Scientist: How does a nanobody grip a surface where greasy side chains lie among charged and polar ones? That is the problem posed by this largely beta-stranded site on a VOC domain-containing protein.

The target is: MKILQTLSRLYVNDLTSALEFHEELLGSPAAMRFKIPQIGLELAQIENILLIAGSDEALKPFRSTQATFLVDSLDEFKAYLEEKGAEILRGPNKVPTGKNMTVKHPDGSIVEYVEHSNRPENKK

The starting nanobody is: QVKLQQSGGGLVQPGGSLRLSCAASESIGSLSVMGWYRQAPGNQRELVATITSDGSTNYADSVKGRFTISRDNAKNTVYLQMNNLEPGDTAVYYCNLDLTLVPLLSAPYWGQGTQVTVSS

Predicted structure:
Amino acid sequence: MKILQTLSRLYVNDLTSALEFHEELLGSPAAMRFKIPQIGLELAQIENILLIAGSDEALKPFRSTQATFLVDSLDEFKAYLEEKGAEILRGPNKVPTGKNMTVKHPDGSIVEYVEHSNRPENKK
Amino acid sequence: QVKLQQSGGGLVQPGGSLRLSCAASESIGSLSVMGWYRQAPGNQRELVATITSDGSTNYADSVKGRFTISRDNAKNTVYLQMNNLEPGDTAVYYCNLDLTLVPLLSAPYWGQGTQVTVSS
Repeated sequence: MKILQTLSRLYVNDLTSALEFHEELLGSPAAMRFKIPQIGLELAQIENILLIAGSDEALKPFRSTQATFLVDSLDEFKAYLEEKGAEILRGPNKVPTGKNMTVKHPDGSIVEYVEHSNRPENKK
Repeated sequence: QVKLQQSGGGLVQPGGSLRLSCAASESIGSLSVMGWYRQAPGNQRELVATITSDGSTNYADSVKGRFTISRDNAKNTVYLQMNNLEPGDTAVYYCNLDLTLVPLLSAPYWGQGTQVTVSS
């Protein structure tokens, strides 16, 4: 069981300006950008940063989650985390892209764990 | 903003039945997982059942064969039919909606909770 990538979640009110700032800061273009109009959010990934943009009201349900961990096996991580005293707040849920869950670690930090069902062989 | 409104619950004798309902305020269609969690006093919240928009279900071992989850996508509503209730099923039951529209973000929304009490 391995953590494949860790993403820091940054919550902002305007994606365009935050994206311009972070692309310049990191010297890299965003790898992905996506709109979620159903909940009033936009997001972008730049290296190990996940920008999540929306109004304060739209962001409120998400702000407590501090990181996203991409993992090789969600079920193995669930068993391990529960044995270590972590709390599964949500999931595991099967979704078209794989599985995910939200976990409260024993220290109180909240992390979303994501397993992709079809990982690319060559990462971009 | 998505809101979840729960209904149902109450007091029932062992062996009895209850049906919980949870309606979402917005049409959110095929990009959601809906479900039920429960929390008894002094315990952590635990998964009871989930259902995908295409109807695939998952159940906790403790409720398999007794509880049935279903959803009506046209009404944005999920149901939990609880049969053969036991005192160990006593808890506050929370509806959950999870929008998983992108690989890196899930969007969990929670209902207000409803009490289910099974007492002899």

Colleague: All structures and binding effects here are predictions, not experimental findings. Numbering is sequential along each chain, not an antibody scheme. Each trial makes substitutions in the template, the best binder so far, and is compared with it.

Scientist: What does p.Asp98Gln/p.Leu105Phe/p.Pro108Leu do in the CDR3 loop?

Colleague: Asp98 forms a salt bridge with target Arg90 and a hydrogen bond with Asn93. Leu105 touches target Leu43 and Phe62, and Pro108 meets Phe62 and Arg90. The result is a predicted loss. No reliable pose emerges, so contacts cannot explain it.

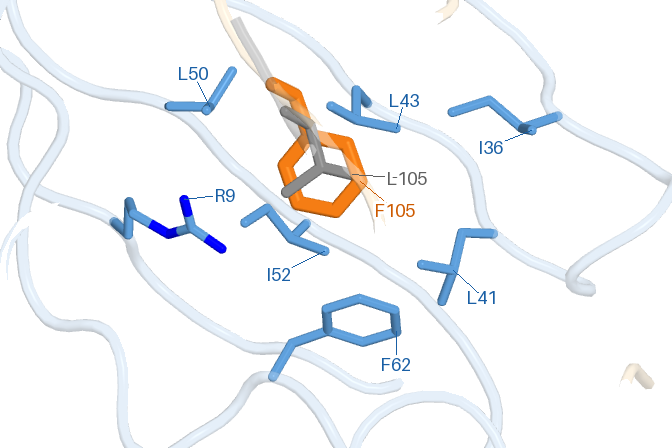
p.Leu105Phe near target Leu43 and Phe62, with the old side chain gray, the new one orange and target residues blue. In every panel, a dashed line is a polar contact in that particular model; the text goes by what most predictions agree on, which may be fewer bonds.

Scientist: And p.Ser106Gly/p.Pro108Asp/p.Tyr109Glu, further along?

Colleague: Ser106 hydrogen-bonds to target Arg90 and Glu112, while Pro108 and Tyr109 cover target Ile39, Pro61, Phe62 and Arg90. A large loss is predicted, with no dependable pose. Placing two acids against a mostly nonpolar patch may contribute.

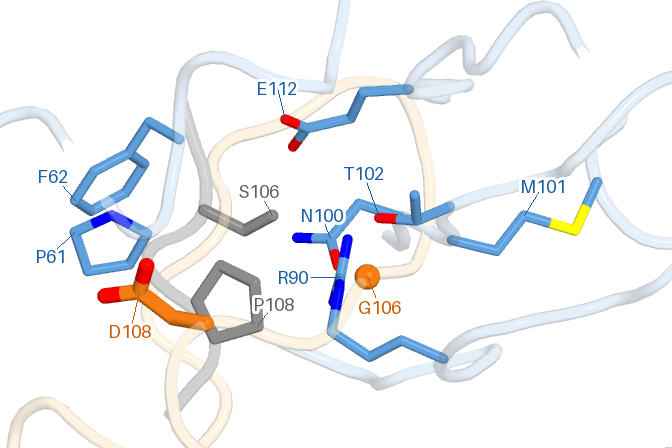
p.Ser106Gly/p.Pro108Asp laid onto the earlier pose, near target Phe62, Arg90 and Glu112.

Scientist: What about p.Asp98Asn alone, removing the charge facing target Arg90?

Colleague: Predicted binding is essentially unchanged, and the template keeps Asp98. Asn98 touches Arg90 without the salt bridge. Binder Val33 and Tyr37 lose their contacts, but Thr100 gains a hydrogen bond to target Asn93, perhaps compensating.

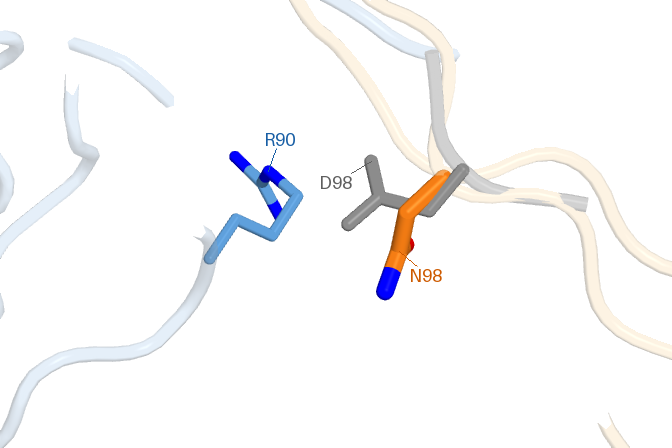
p.Asp98Asn beside target Arg90, with the old binder laid onto the new pose.

Scientist: How does p.Asp98Glu/p.Leu101Ile/p.Val102Leu fare?

Colleague: Asp98 pairs with target Arg90, Leu101 touches Ile36, and Val102 sits against Phe34, Ile36 and Leu43. These conservative substitutions bring a predicted loss. Without a trustworthy pose, the cause stays open.

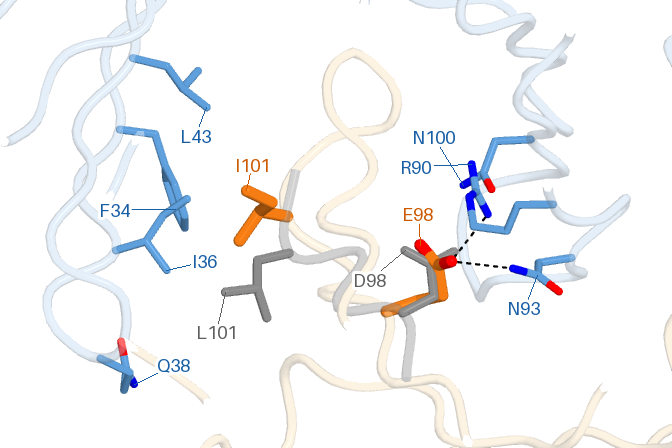
p.Asp98Glu/p.Leu101Ile with target Ile36, Arg90 and Asn93.

Scientist: And p.Ile28Leu/p.Asp98Glu/p.Pro103Gln?

Colleague: Ile28, in CDR1, has no stable contact, Asp98 has its salt bridge, and Pro103 meets target His116 through packing and a backbone hydrogen bond. This gives a large predicted gain, and all three enter the template. Gln103 keeps both His116 interactions and adds target Thr97, Glu98 retains the bridge, and Leu28 still lacks a steady partner. Glutamine's reach may help, but no substitution is isolated.

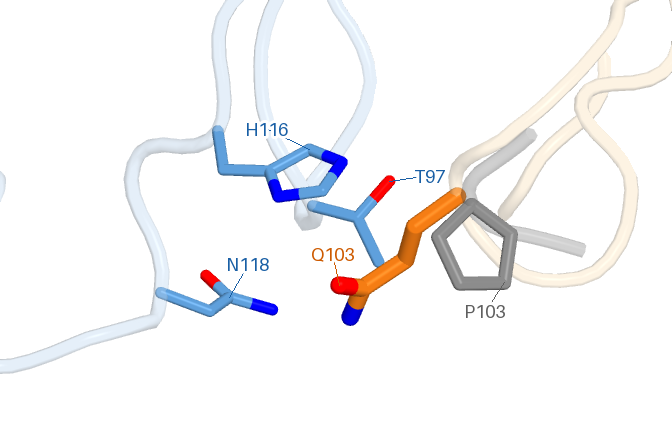
p.Pro103Gln beside target Thr97 and His116.

Scientist: What happens with p.Asn96Thr/p.Ser106Pro/p.Ala107Tyr?

Colleague: Asn96 grazes target Arg90, Ser106 bonds to Glu112 through side chain and backbone, and Ala107 rests on Phe62. The predicted loss is large, and the pose is uncertain. Proline lacks both serine's hydroxyl and its backbone NH, and tyrosine may be too bulky here.

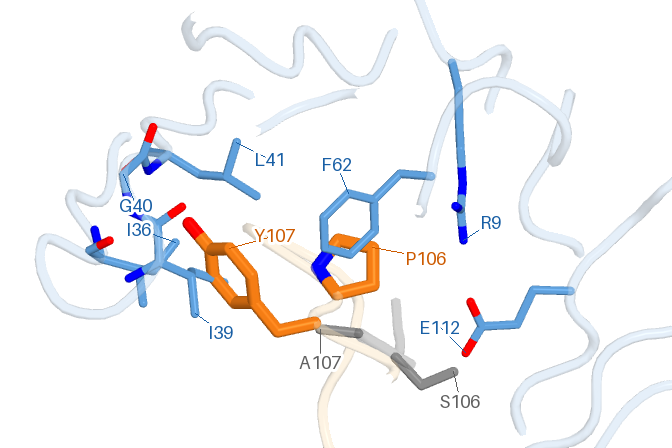
p.Ser106Pro/p.Ala107Tyr laid onto the earlier pose, near target Phe62 and Glu112.

Scientist: What of p.Asn58Pro/p.Leu104Lys/p.Tyr109Phe?

Colleague: Asn58, in CDR2, has no lasting contact. Leu104 nestles among target Leu7, Leu50 and Leu70, and Tyr109 brushes Ile39 and Phe62. The combination yields a predicted loss. Phe109 packs against target Ile39, and Lys104 hydrogen-bonds to Gln45 but leaves Leu50 and Leu70. That bond probably cannot repay putting a charge among leucines.

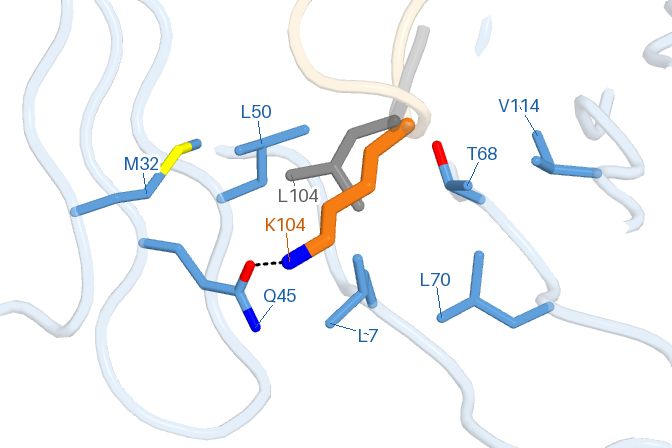
p.Leu104Lys among target Leu7, Gln45, Leu50 and Leu70.

Scientist: And p.Thr100Trp?

Colleague: Binder Thr100 touches target Val95 and hydrogen-bonds to the target's Asn100. A gain is predicted, and Trp100 joins the template. It spreads over target Val95, Lys99, Asn100 and Val114 and hydrogen-bonds to Thr97, while binder Ser106 gains a bond to target Asn100. The broad indole apparently covers surface that threonine cannot reach.

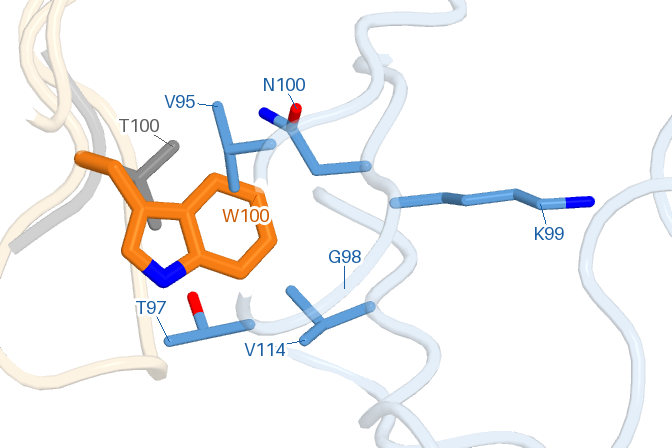
p.Thr100Trp with target Val95, Thr97, Lys99, Asn100 and Val114.

Scientist: What does p.Leu101Ile do next door?

Colleague: Leu101 now contacts target Ile36, Ile39 and Phe62. The prediction is about level, so leucine stays. Isoleucine trades target Ile39 for Leu43, which binder Val102 releases, suggesting that nonpolar contact is merely redistributed.

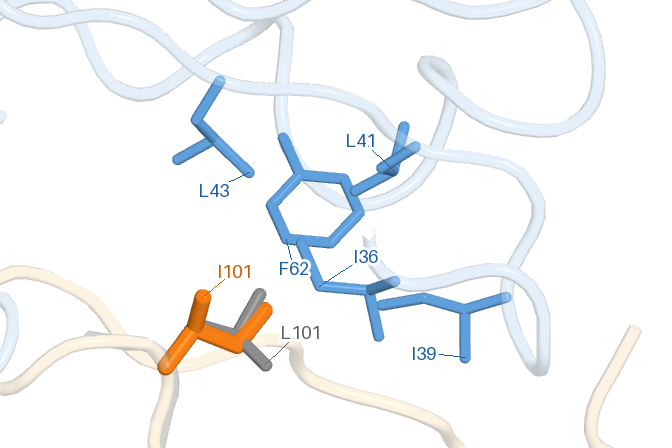
p.Leu101Ile among target Ile36, Ile39, Leu43 and Phe62.

Scientist: How about p.Glu26Leu/p.Leu105Ile/p.Tyr109Leu?

Colleague: Glu26, in CDR1, skims target Gln38, Leu105 touches Arg9 and Phe62, and Tyr109 now lies on Pro61. Together they produce a large predicted loss. Ile105 keeps those partners and adds target Leu43, but neither Leu26 nor Leu109 holds a contact, and binder Pro108 leaves Pro61. Uncovering that target proline may be the cost.

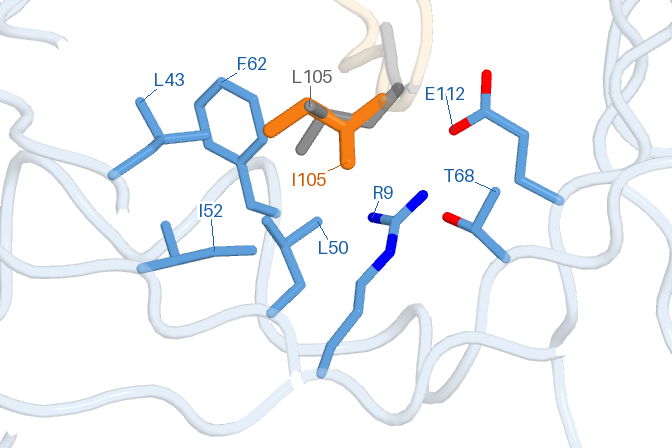
p.Leu105Ile near target Arg9, Leu43 and Phe62.

Scientist: And p.Ala107Pro, where alanine meets target Phe62?

Colleague: That alone causes a large predicted loss. No convincing pose remains, but proline's ring plausibly crowds the spot or distorts the loop's backbone.

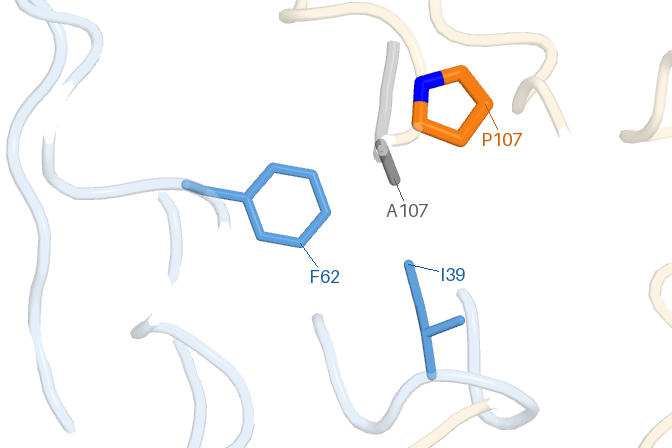
p.Ala107Pro beside target Ile39 and Phe62.

Scientist: What about p.Tyr109Ile, replacing the ring on target Pro61?

Colleague: Again the predicted loss is large. Ile109 only grazes target Ile39, while binder Leu101 loses Phe62 and Pro108 loses Pro61. The flat ring seems to support neighboring contacts in a way a branched aliphatic chain cannot.

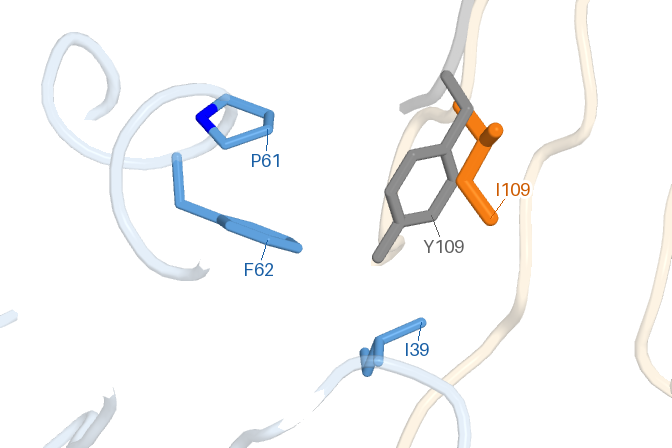
p.Tyr109Ile with target Ile39, Pro61 and Phe62.

Scientist: How does p.Val33Ile/p.Val102Leu/p.Leu104Tyr compare?

Colleague: Val33, in CDR1, touches target Asn93, Val102 meets Met32, Phe34 and Leu43, and Leu104 occupies the leucine pocket. It comes out as a predicted loss. Ile33 adds target Val95, Leu102 keeps the same partners, and Tyr104 adds His116 and a hydrogen bond to Gln45. Yet binder Trp100, Leu101 and Gln103 each lose a contact, so the extra bulk may displace the loop.

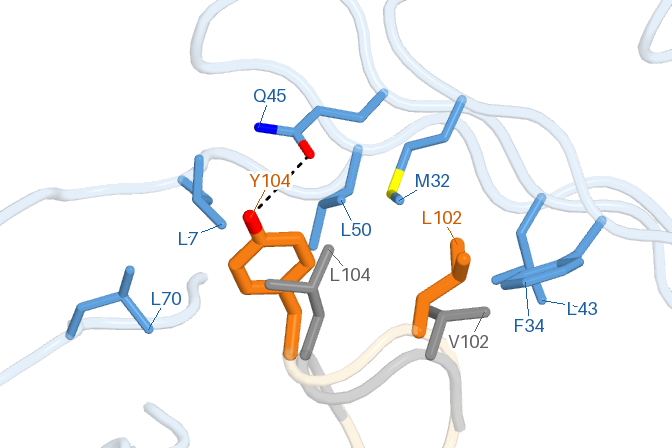
p.Val102Leu/p.Leu104Tyr among target Leu7, Met32, Phe34 and Gln45.

Scientist: And p.Trp100Asn/p.Val102Arg/p.Leu104His?

Colleague: The outgoing residues cover the target's Val95 patch, Phe34 patch and leucine pocket, respectively. A large predicted loss follows. Binder Asn100 retains only target Val95 and Thr97, and Arg102 only Phe34. His104 bonds to target Gln45 but gives up Leu50 and Leu70. Reduced nonpolar packing is the likely reason.

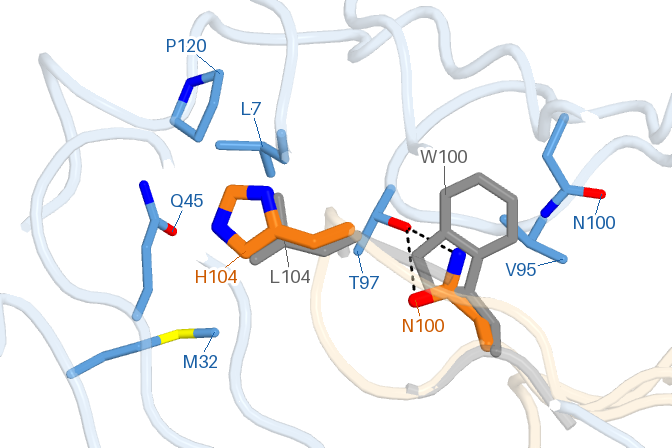
p.Trp100Asn/p.Leu104His with target Leu7, Gln45, Val95 and Thr97.

Scientist: What comes of p.Leu105Phe/p.Pro108Val/p.Tyr109Ala?

Colleague: Leu105 lies against target Arg9 and Phe62, Pro108 against Pro61 and Arg90, and Tyr109 against Pro61. The prediction is a large loss, without a settled pose. Removing the tyrosine ring could account for it, though the other substitutions may contribute.

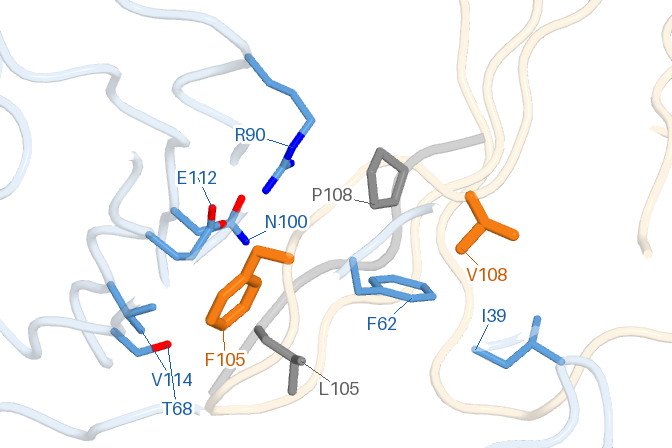
p.Leu105Phe/p.Pro108Val near target Phe62 and Arg90.

Scientist: And p.Thr52Leu/p.Ser106Thr/p.Ala107Val?

Colleague: Thr52, in CDR2, just reaches target Lys94, Ser106 bonds to the target's Asn100 and Glu112, and Ala107 sits on Phe62. These give a large predicted loss and no reliable placement. Branching at binder positions 106 and 107 may crowd a tight fit.

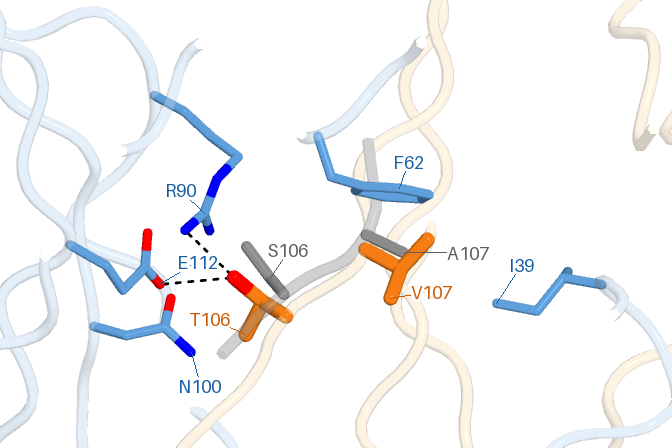
p.Ser106Thr/p.Ala107Val near target Phe62, Asn100 and Glu112.

Scientist: Which design is best overall?

Colleague: The template carrying p.Ile28Leu/p.Asp98Glu/p.Thr100Trp/p.Pro103Gln. It shows a large predicted gain over the start, with moderate confidence in its modelled interface.

Its sequence is: QVKLQQSGGGLVQPGGSLRLSCAASESLGSLSVMGWYRQAPGNQRELVATITSDGSTNYADSVKGRFTISRDNAKNTVYLQMNNLEPGDTAVYYCNLELWLVQLLSAPYWGQGTQVTVSS

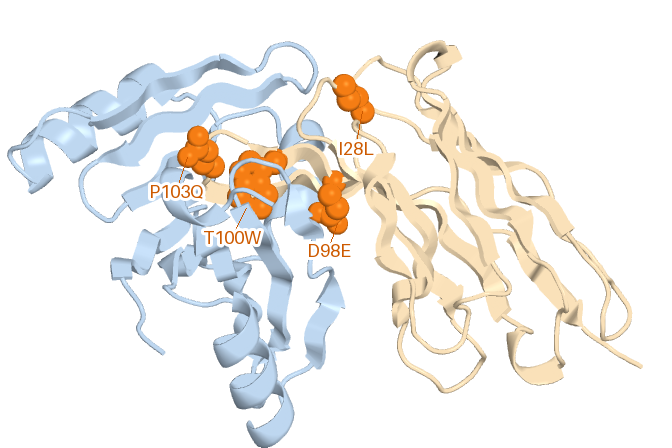
The final complex, with the target pale blue, the binder pale orange and the side chains that differ from the start as orange spheres.

Scientist: So what does this target want from a binder?

Colleague: The predictions favor an interface carried by CDR3, with tryptophan at 100 and modest aliphatic side chains at 101, 102, 104 and 105. Leucine and isoleucine serve about equally at 101. Glu98 facing target Arg90 and Gln103 facing Thr97 and His116 are favored as a set with Leu28, their separate contributions unknown. Beyond them, the models prefer a small hydrogen-bonding Ser106 for target Glu112, a small Ala107 for Phe62, and Pro108 with an aromatic Tyr109 for Pro61.

The clearest things to avoid are proline at 107 and isoleucine at 109. Combined substitutions also argue, less directly, against charge or extra bulk at 102 and 104, acids at 108 and 109, and larger residues at 106 and 107.